Target, an Asp23/Gls24 family envelope stress response protein from a Chloroflexota bacterium: MNESQTIEVQTEFDVFMARMQVRKLARAVGFDITNQARIALATSSLARALRLGETYHGYVNIDCLGDGSRSGMRVACKAIQVNDFEVGARTFTDVKWLVDELTIEELPTNDLQVTVVKRIA

Starting nanobody, numbered sequentially along the chain: QVQLVESGGGLVQAGGSLRLSCAASGLTLSEYNVGWFRQAPGKEREFVAAIKRNGRLRYADSVKGRFTISRDNSKNTQYLQMNSLKPEDTAVYYCAAKRFKPTVVEEVEEYWGQGTQVTVSS

This is the structural model for those sequences.
Amino acid sequence: MNESQTIEVQTEFDVFMARMQVRKLARAVGFDITNQARIALATSSLARALRLGETYHGYVNIDCLGDGSRSGMRVACKAIQVNDFEVGARTFTDVKWLVDELTIEELPTNDLQVTVVKRIA
Amino acid sequence: QVQLVESGGGLVQAGGSLRLSCAASGLTLSEYNVGWFRQAPGKEREFVAAIKRNGRLRYADSVKGRFTISRDNSKNTQYLQMNSLKPEDTAVYYCAAKRFKPTVVEEVEEYWGQGTQVTVSS
């Protein structure tokens, strides 16, 4: 399964579009309505925590994960040239209960990437 | 246990200089993004300067050209050299260290000092 999408985020409207695309793909992958909402909310919550579309520009990468028993989605939000002290650790805690995995990575280019994974039960 | 201890604050006349120090124990500063913040009475804490783990520097616009952040890894200490001080620089200055740890359960490590008072008289 080769389903990967990248959405460039320059404005708050781009955050809204990324959330909508995540929800659309979550439905296609087979998430129920509740989990479609959860992964979409997680996406927009991470983007806001990274201040994407306001202070920072970046990307949302969406991957559909598939071998039948471990189907799901991975969403990576990357903010470019982030001041790490402006990122809200409290929001990451709130997102953890919406998803199965959450990973934070400081990239060599001063970028900050937060990745979430949600699996179909 | 982790401690960040600021020193070097005090009273100084406008135009003067101060050097703040932040000594760390319980962590290795070179593994963290480190920085300085300040808070004046009745105001929100604001960013002053940072040095990232990779050595890159950031400064608030209000202090560029006047303040210099540095780190001495052999002493596990970071510094803030403050020149051309103005009355509006009066605040409690805090040092901070922050790291995002990639794990199965993601952790954010964030440590703050207790602060040191800087007072700039006109």

All structures and outcomes here are computed predictions, and nothing has been measured.

## Round 1

What do Val104→Thr and Glu106→Gly do in the binder's CDR3 loop?

The design ranks better and becomes the current lead. The start has no reliable placement on the target, but now Gly106 forms a backbone-to-backbone hydrogen bond with target strand residue Leu102, while Thr104 brushes target Leu102 and Thr103. Glycine may let the loop approach the strand, though this round cannot separate the changes.

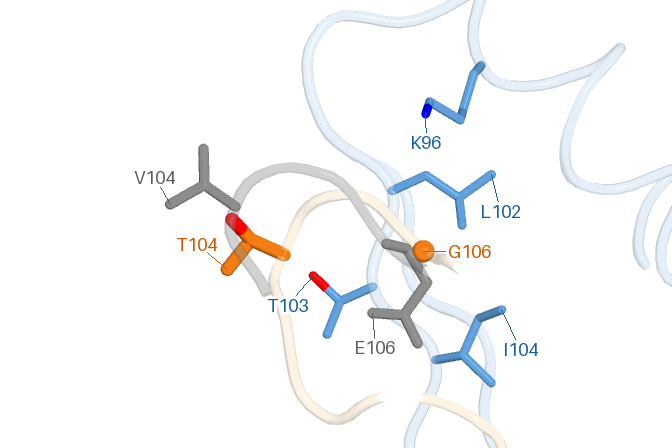
Val104→Thr and Glu106→Gly near target Leu102 and Thr103, with old side chains gray, new ones orange and target residues blue. Only one of the repeated predictions is pictured each time, with dashes for its possible hydrogen bonds; the description keeps to bonds found in a majority of the models.

## Round 2

How does the binder fare with Asn33→Phe in CDR1 and Asn54→Gln in CDR2?

It ranks far worse. In the current lead, Asn33 hydrogen-bonds to target Asp84 and Glu106, while Asn54 only grazes target Pro108 and Asn110. The variant has no dependable fit. Phenylalanine's ring cannot replace those bonds, a plausible cause, although Gln54 may contribute.

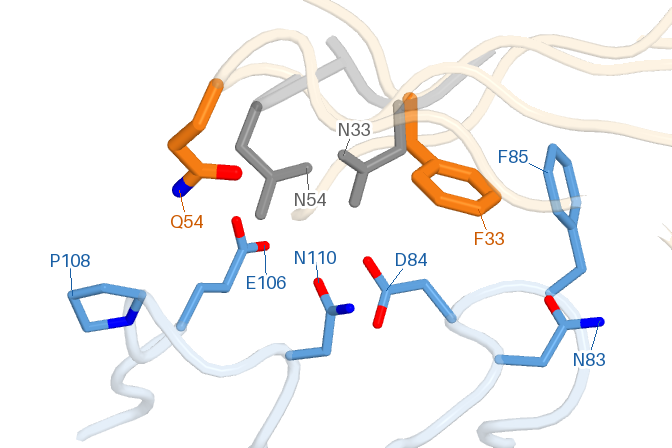
Asn33→Phe and Asn54→Gln with target Asp84, Glu106, Pro108 and Asn110.

## Round 3

What happens when CDR3 takes Lys98→Met and Phe100→Ile?

The pair ranks far worse, with no convincing placement. Lys98 had hydrogen-bonded to the backbone of target Asp84 and Val87 and rested against Asp84 and Phe85. Phe100 had nestled among target Asp84, Ile104, Glu106 and Leu112. Losing the amine, the aromatic ring or both could be responsible.

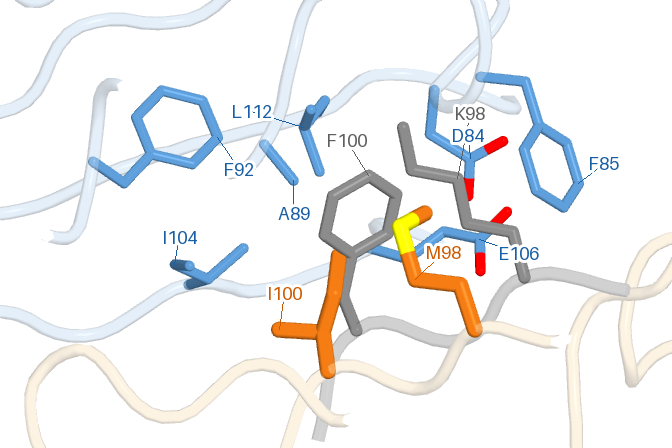
Lys98→Met and Phe100→Ile with target Asp84, Phe85, Ile104 and Leu112.

## Round 4

Where do Asn54→Tyr and Arg56→Pro, both in CDR2, leave the design?

It ranks about the same, so neither is kept. Tyr54 reaches further than asparagine, hydrogen-bonding to the backbone of target Glu106 and lying against Glu106, Leu107 and Pro108. Binder Phe100 also gains target Phe92, but Pro56 gives up arginine's contact with target Asn110. Gains and losses may cancel.

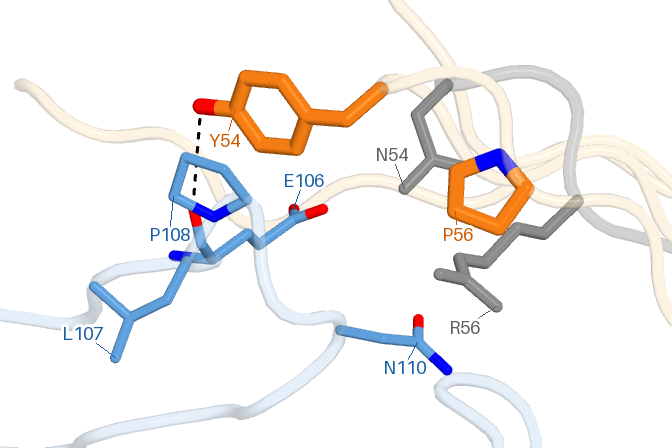
Asn54→Tyr and Arg56→Pro beside target Glu106, Leu107, Pro108 and Asn110.

## Round 5

What does Lys98→Tyr do alone in CDR3?

This design ranks far worse and cannot be placed with confidence. Lysine's slender, flexible chain reaches the target backbone at Asp84 and Val87, and a rigid ring may be too bulky for that space.

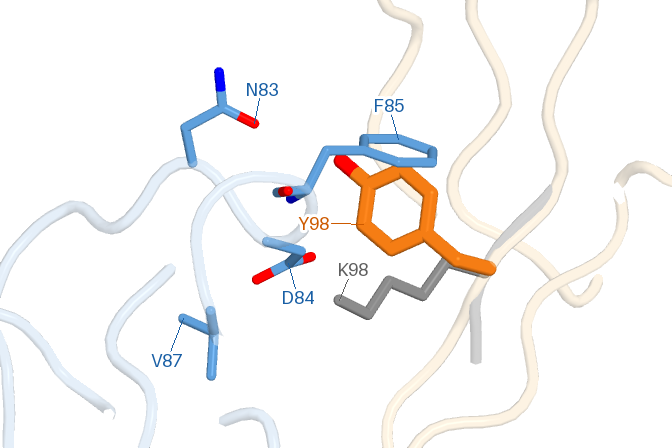
Lys98→Tyr laid onto the current lead's pose, beside target Asp84, Phe85 and Val87.

## Round 6

How does Glu110→Leu, late in CDR3, affect the binder?

It ranks worse, and its position on the target becomes uncertain. The change swaps a charged side chain for a hydrophobic one, but Glu110 has no consistent target contact, so the contacts do not explain the drop.

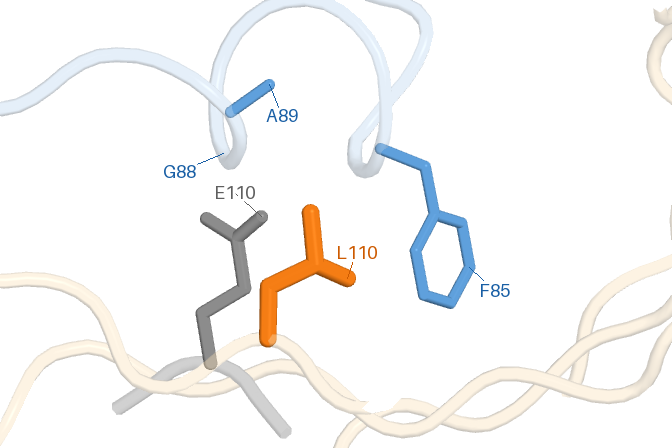
Glu110→Leu with target Phe85, Gly88 and Ala89.

## Round 7

What follows from Phe100→Lys in CDR3?

The variant ranks far worse and finds no clear fit. Phenylalanine covers a partly hydrophobic patch that includes target Ile104 and Leu112. Lysine could in principle pair with target Asp84 or Glu106, but the ring's packing appears to matter more.

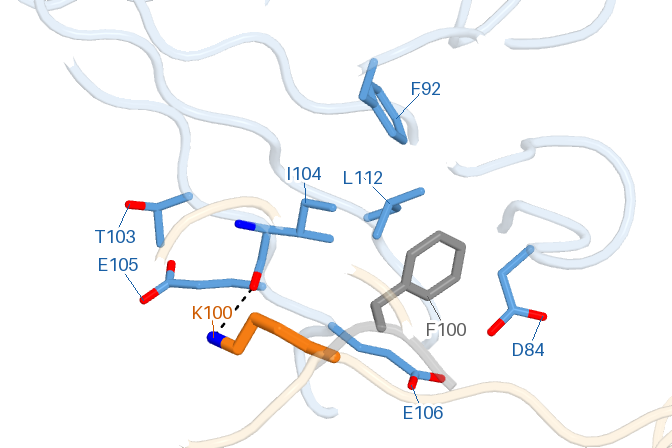
Phe100→Lys among target Asp84, Ile104, Glu106 and Leu112.

## Round 8

And what of Lys98→Trp in CDR3?

It ranks far worse, leaving no trustworthy placement. As with tyrosine, a large ring probably fits poorly where lysine runs alongside target Asp84 and Phe85.

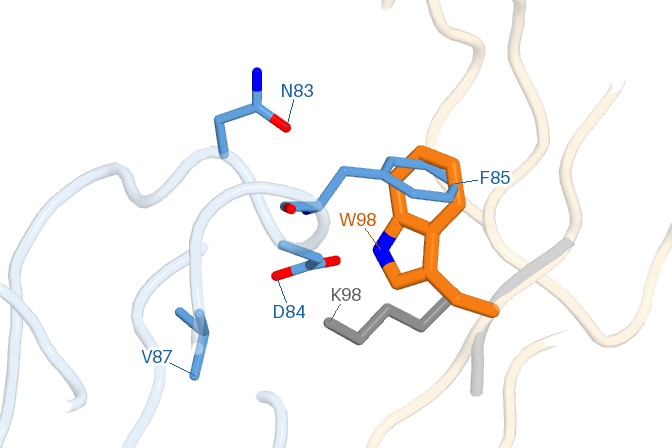
Lys98→Trp overlaid on the current lead's pose, near target Asp84, Phe85 and Val87.

## Round 9

What difference does Val105→Ile make in CDR3?

The design ranks better, and Ile105 is carried forward. Valine only skims target Lys96 and Leu102, whereas the backbone of Ile105 hydrogen-bonds to Lys96 and to the backbone of Leu102. The larger side chain may act indirectly, settling the loop against the target strand.

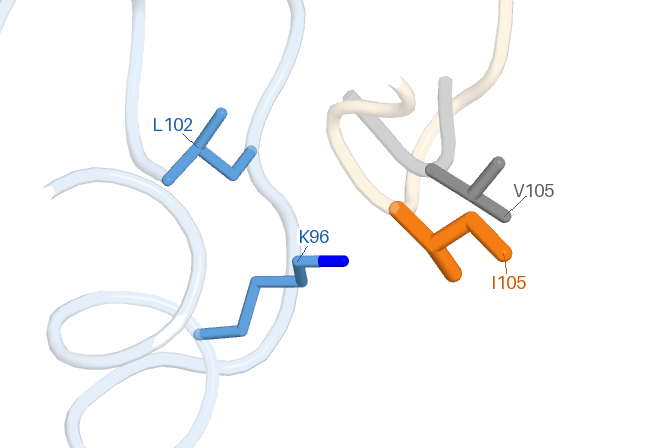
Val105→Ile beside target Lys96 and Leu102.

## Round 10

How does CDR3's Glu110→Leu fare with Ile105 in place?

This time it ranks far worse, again without a reliable fit. Glu110 still has no lasting target contact, so the cause remains unclear. The loop may prefer an acidic residue here.

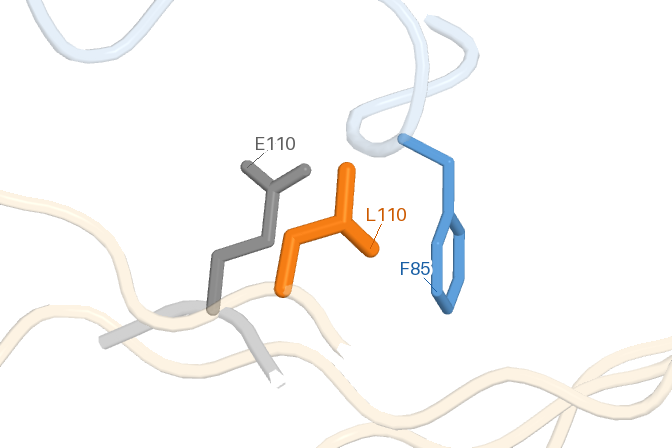
Glu110→Leu with target Phe85.

## Round 11

What is the effect of Asn33→Leu in CDR1?

The binder ranks far worse and loses its defined placement. Asn33 hydrogen-bonds to target Asp84 and Glu106 and touches Phe85. Leucine is similar in size but has no amide, which suggests that this acidic spot needs a hydrogen-bond donor.

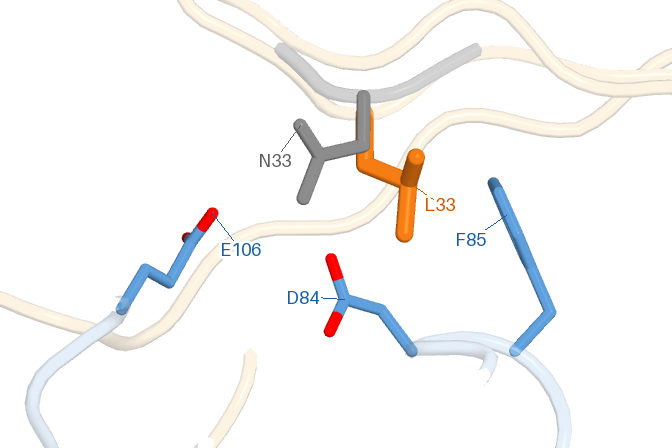
Asn33→Leu laid onto the current lead's pose, with target Asp84, Phe85 and Glu106.

## Round 12

What comes of combining Arg56→Tyr in CDR2 with Ala97→Leu and Val108→Ile in CDR3?

Together they rank better, and all three join the current lead. Tyr56 trades arginine's hydrogen bond to the backbone of target Pro108 for one to target Gln81, staying against target Asn110. Leu97, like alanine, hardly meets target Phe85. Val108 had rested on target Ala89 and Phe92, while Ile108 lies against target Val87, Gly88, Ala89 and Ile104, a largely nonpolar surface.

Elsewhere, binder Asn54 gains a hydrogen bond to target Asn110, and binder Lys98 and Glu110 bond to the backbone of target Phe85 and Ala89, respectively. No single change can take the credit.

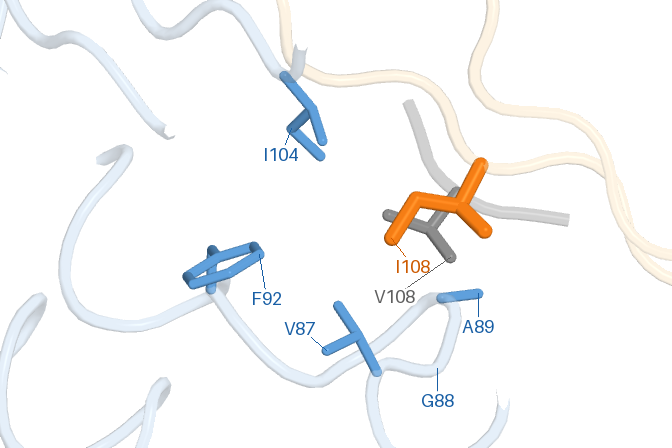
Val108→Ile among target Val87, Gly88, Ala89, Phe92 and Ile104.

## Round 13

How does the updated lead respond to Asn33→Leu in CDR1?

Once more the variant ranks far worse, with no settled position. Asparagine's hydrogen bonds to target Asp84 and Glu106 seem to remain important despite the new contacts elsewhere.

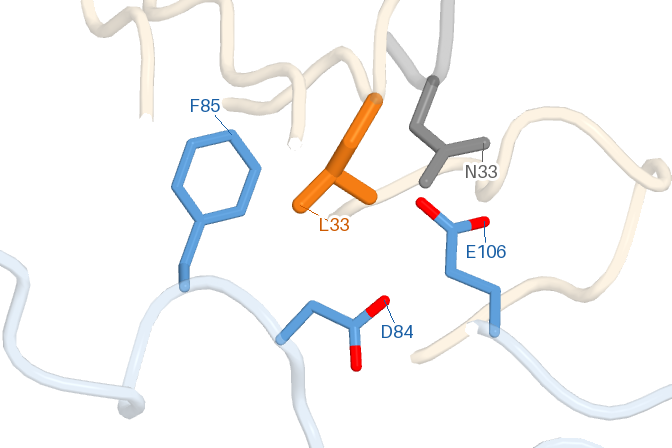
Asn33→Leu near target Asp84, Phe85 and Glu106.

## Round 14

What if Asn33→Leu comes with Lys98→Leu in CDR3?

The combination ranks far worse and yields no convincing complex. It removes Asn33's amide along with the Lys98 amine that bonds to the backbone of target Asp84, Phe85 and Val87. Since Leu33 alone causes a large drop, this says little about Leu98.

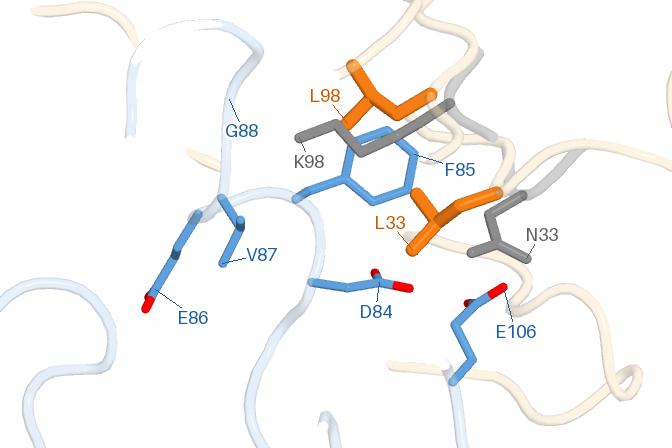
Asn33→Leu and Lys98→Leu overlaid on the current lead's pose, with target Asp84, Phe85, Val87 and Glu106.

## Round 15

How do Lys98→Leu and Pro102→Arg play out in CDR3?

They rank about level with the current lead and are not kept. Leu98 loses lysine's hydrogen bonds but sits against target Asp84 and Phe85, while Arg102, like proline, makes no regular contact. Binder Ile108 shifts from target Val87 and Gly88 to Phe92, and binder Glu110 loses its bond to target Ala89. In this setting, packing at binder position 98 apparently suffices without the amine.

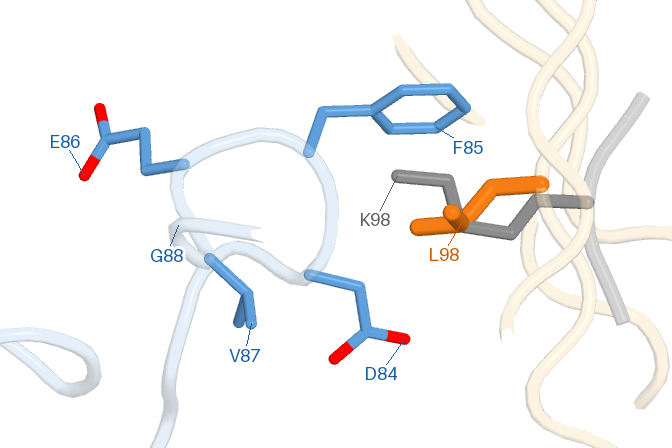
Lys98→Leu beside target Asp84, Phe85 and Val87.

## Round 16

What does shortening a CDR3 side chain with Glu110→Asp do?

The result ranks better and becomes the current lead. Asp110 keeps the negative charge but loses glutamate's hydrogen bond to the backbone of target Ala89, only brushing Gly88 and Ala89. Binder Ile108 gains contact with target Phe92, and binder Lys98 settles against target Asp84 while losing its bonds to the backbone of Asp84 and Phe85. The shorter acid may ease neighbouring packing, though these mixed shifts give no clear explanation.

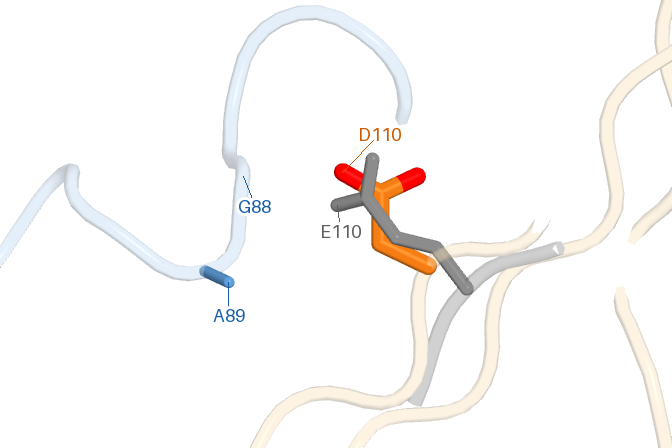
Glu110→Asp near target Gly88 and Ala89.

## Round 17

What happens when Gly106→Glu restores a starting residue in CDR3?

The design ranks far worse, so glycine stays. The glutamate retains the backbone's bond to target Lys96 and presses against target Leu102, Thr103 and Ile104, but its backbone pairing with Leu102 is gone. Binder Arg58, Phe100 and Thr104 also lose contacts with target Val82, Val87 and Glu101, respectively. The added side chain probably pushes the loop off the strand, supporting a role for glycine in round 1.

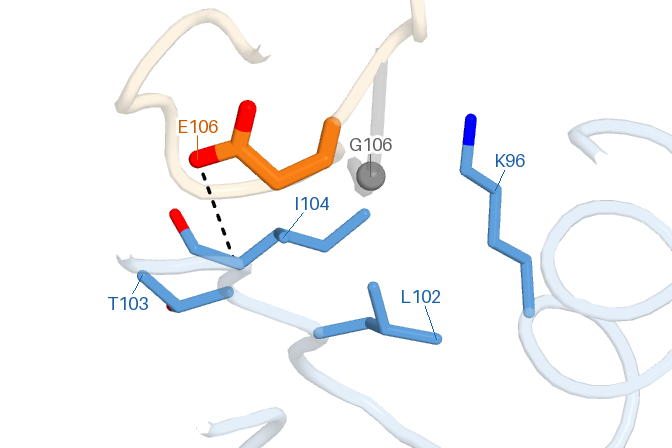
Gly106→Glu beside target Lys96, Leu102, Thr103 and Ile104.

## The resulting design

The best design comes from round 16 and carries Arg56→Tyr, Ala97→Leu, Val104→Thr, Val105→Ile, Glu106→Gly, Val108→Ile and Glu110→Asp. It ranks far better than the start, with moderate confidence in its predicted interface.

Its sequence: QVQLVESGGGLVQAGGSLRLSCAASGLTLSEYNVGWFRQAPGKEREFVAAIKRNGYLRYADSVKGRFTISRDNSKNTQYLQMNSLKPEDTAVYYCALKRFKPTTIGEIEDYWGQGTQVTVSS

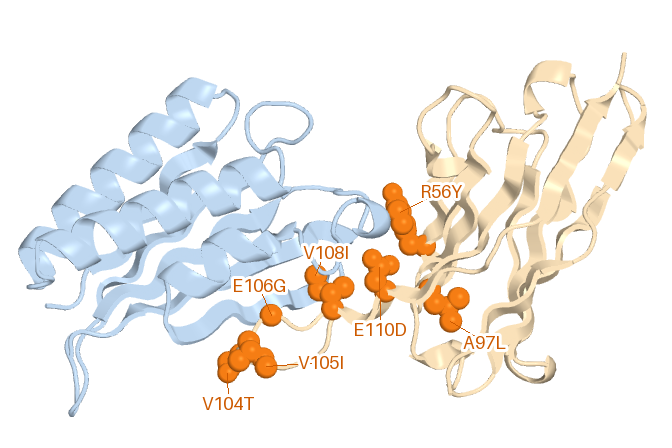
The whole complex, with the target pale blue, the binder pale orange and side chains that differ from the start as orange spheres.

## What this target wants

The predictions favor a CDR3 whose backbone, at positions 104 to 106, pairs with the target strand at Leu102, with isoleucine at binder position 105 and glycine at 106. They also favor an aromatic Phe100 over target Ile104 and Leu112, and a small hydrogen-bond donor, Asn33, facing target Asp84 and Glu106. Binder Lys52 forms salt bridges with the same acids, and binder Phe37, Ala50 and Ala96 surround target Phe85, though these positions are untested.

Binder position 98 appears to suit lysine, with leucine tolerated in one combination, and position 110 does best with the short acid aspartate. Tyr56, Leu97 and Ile108 are supported only as a group.

In the binder, the predictions argue against hydrophobic replacements for Asn33, large rings at 98, lysine at 100, glutamate at 106 and leucine at 110.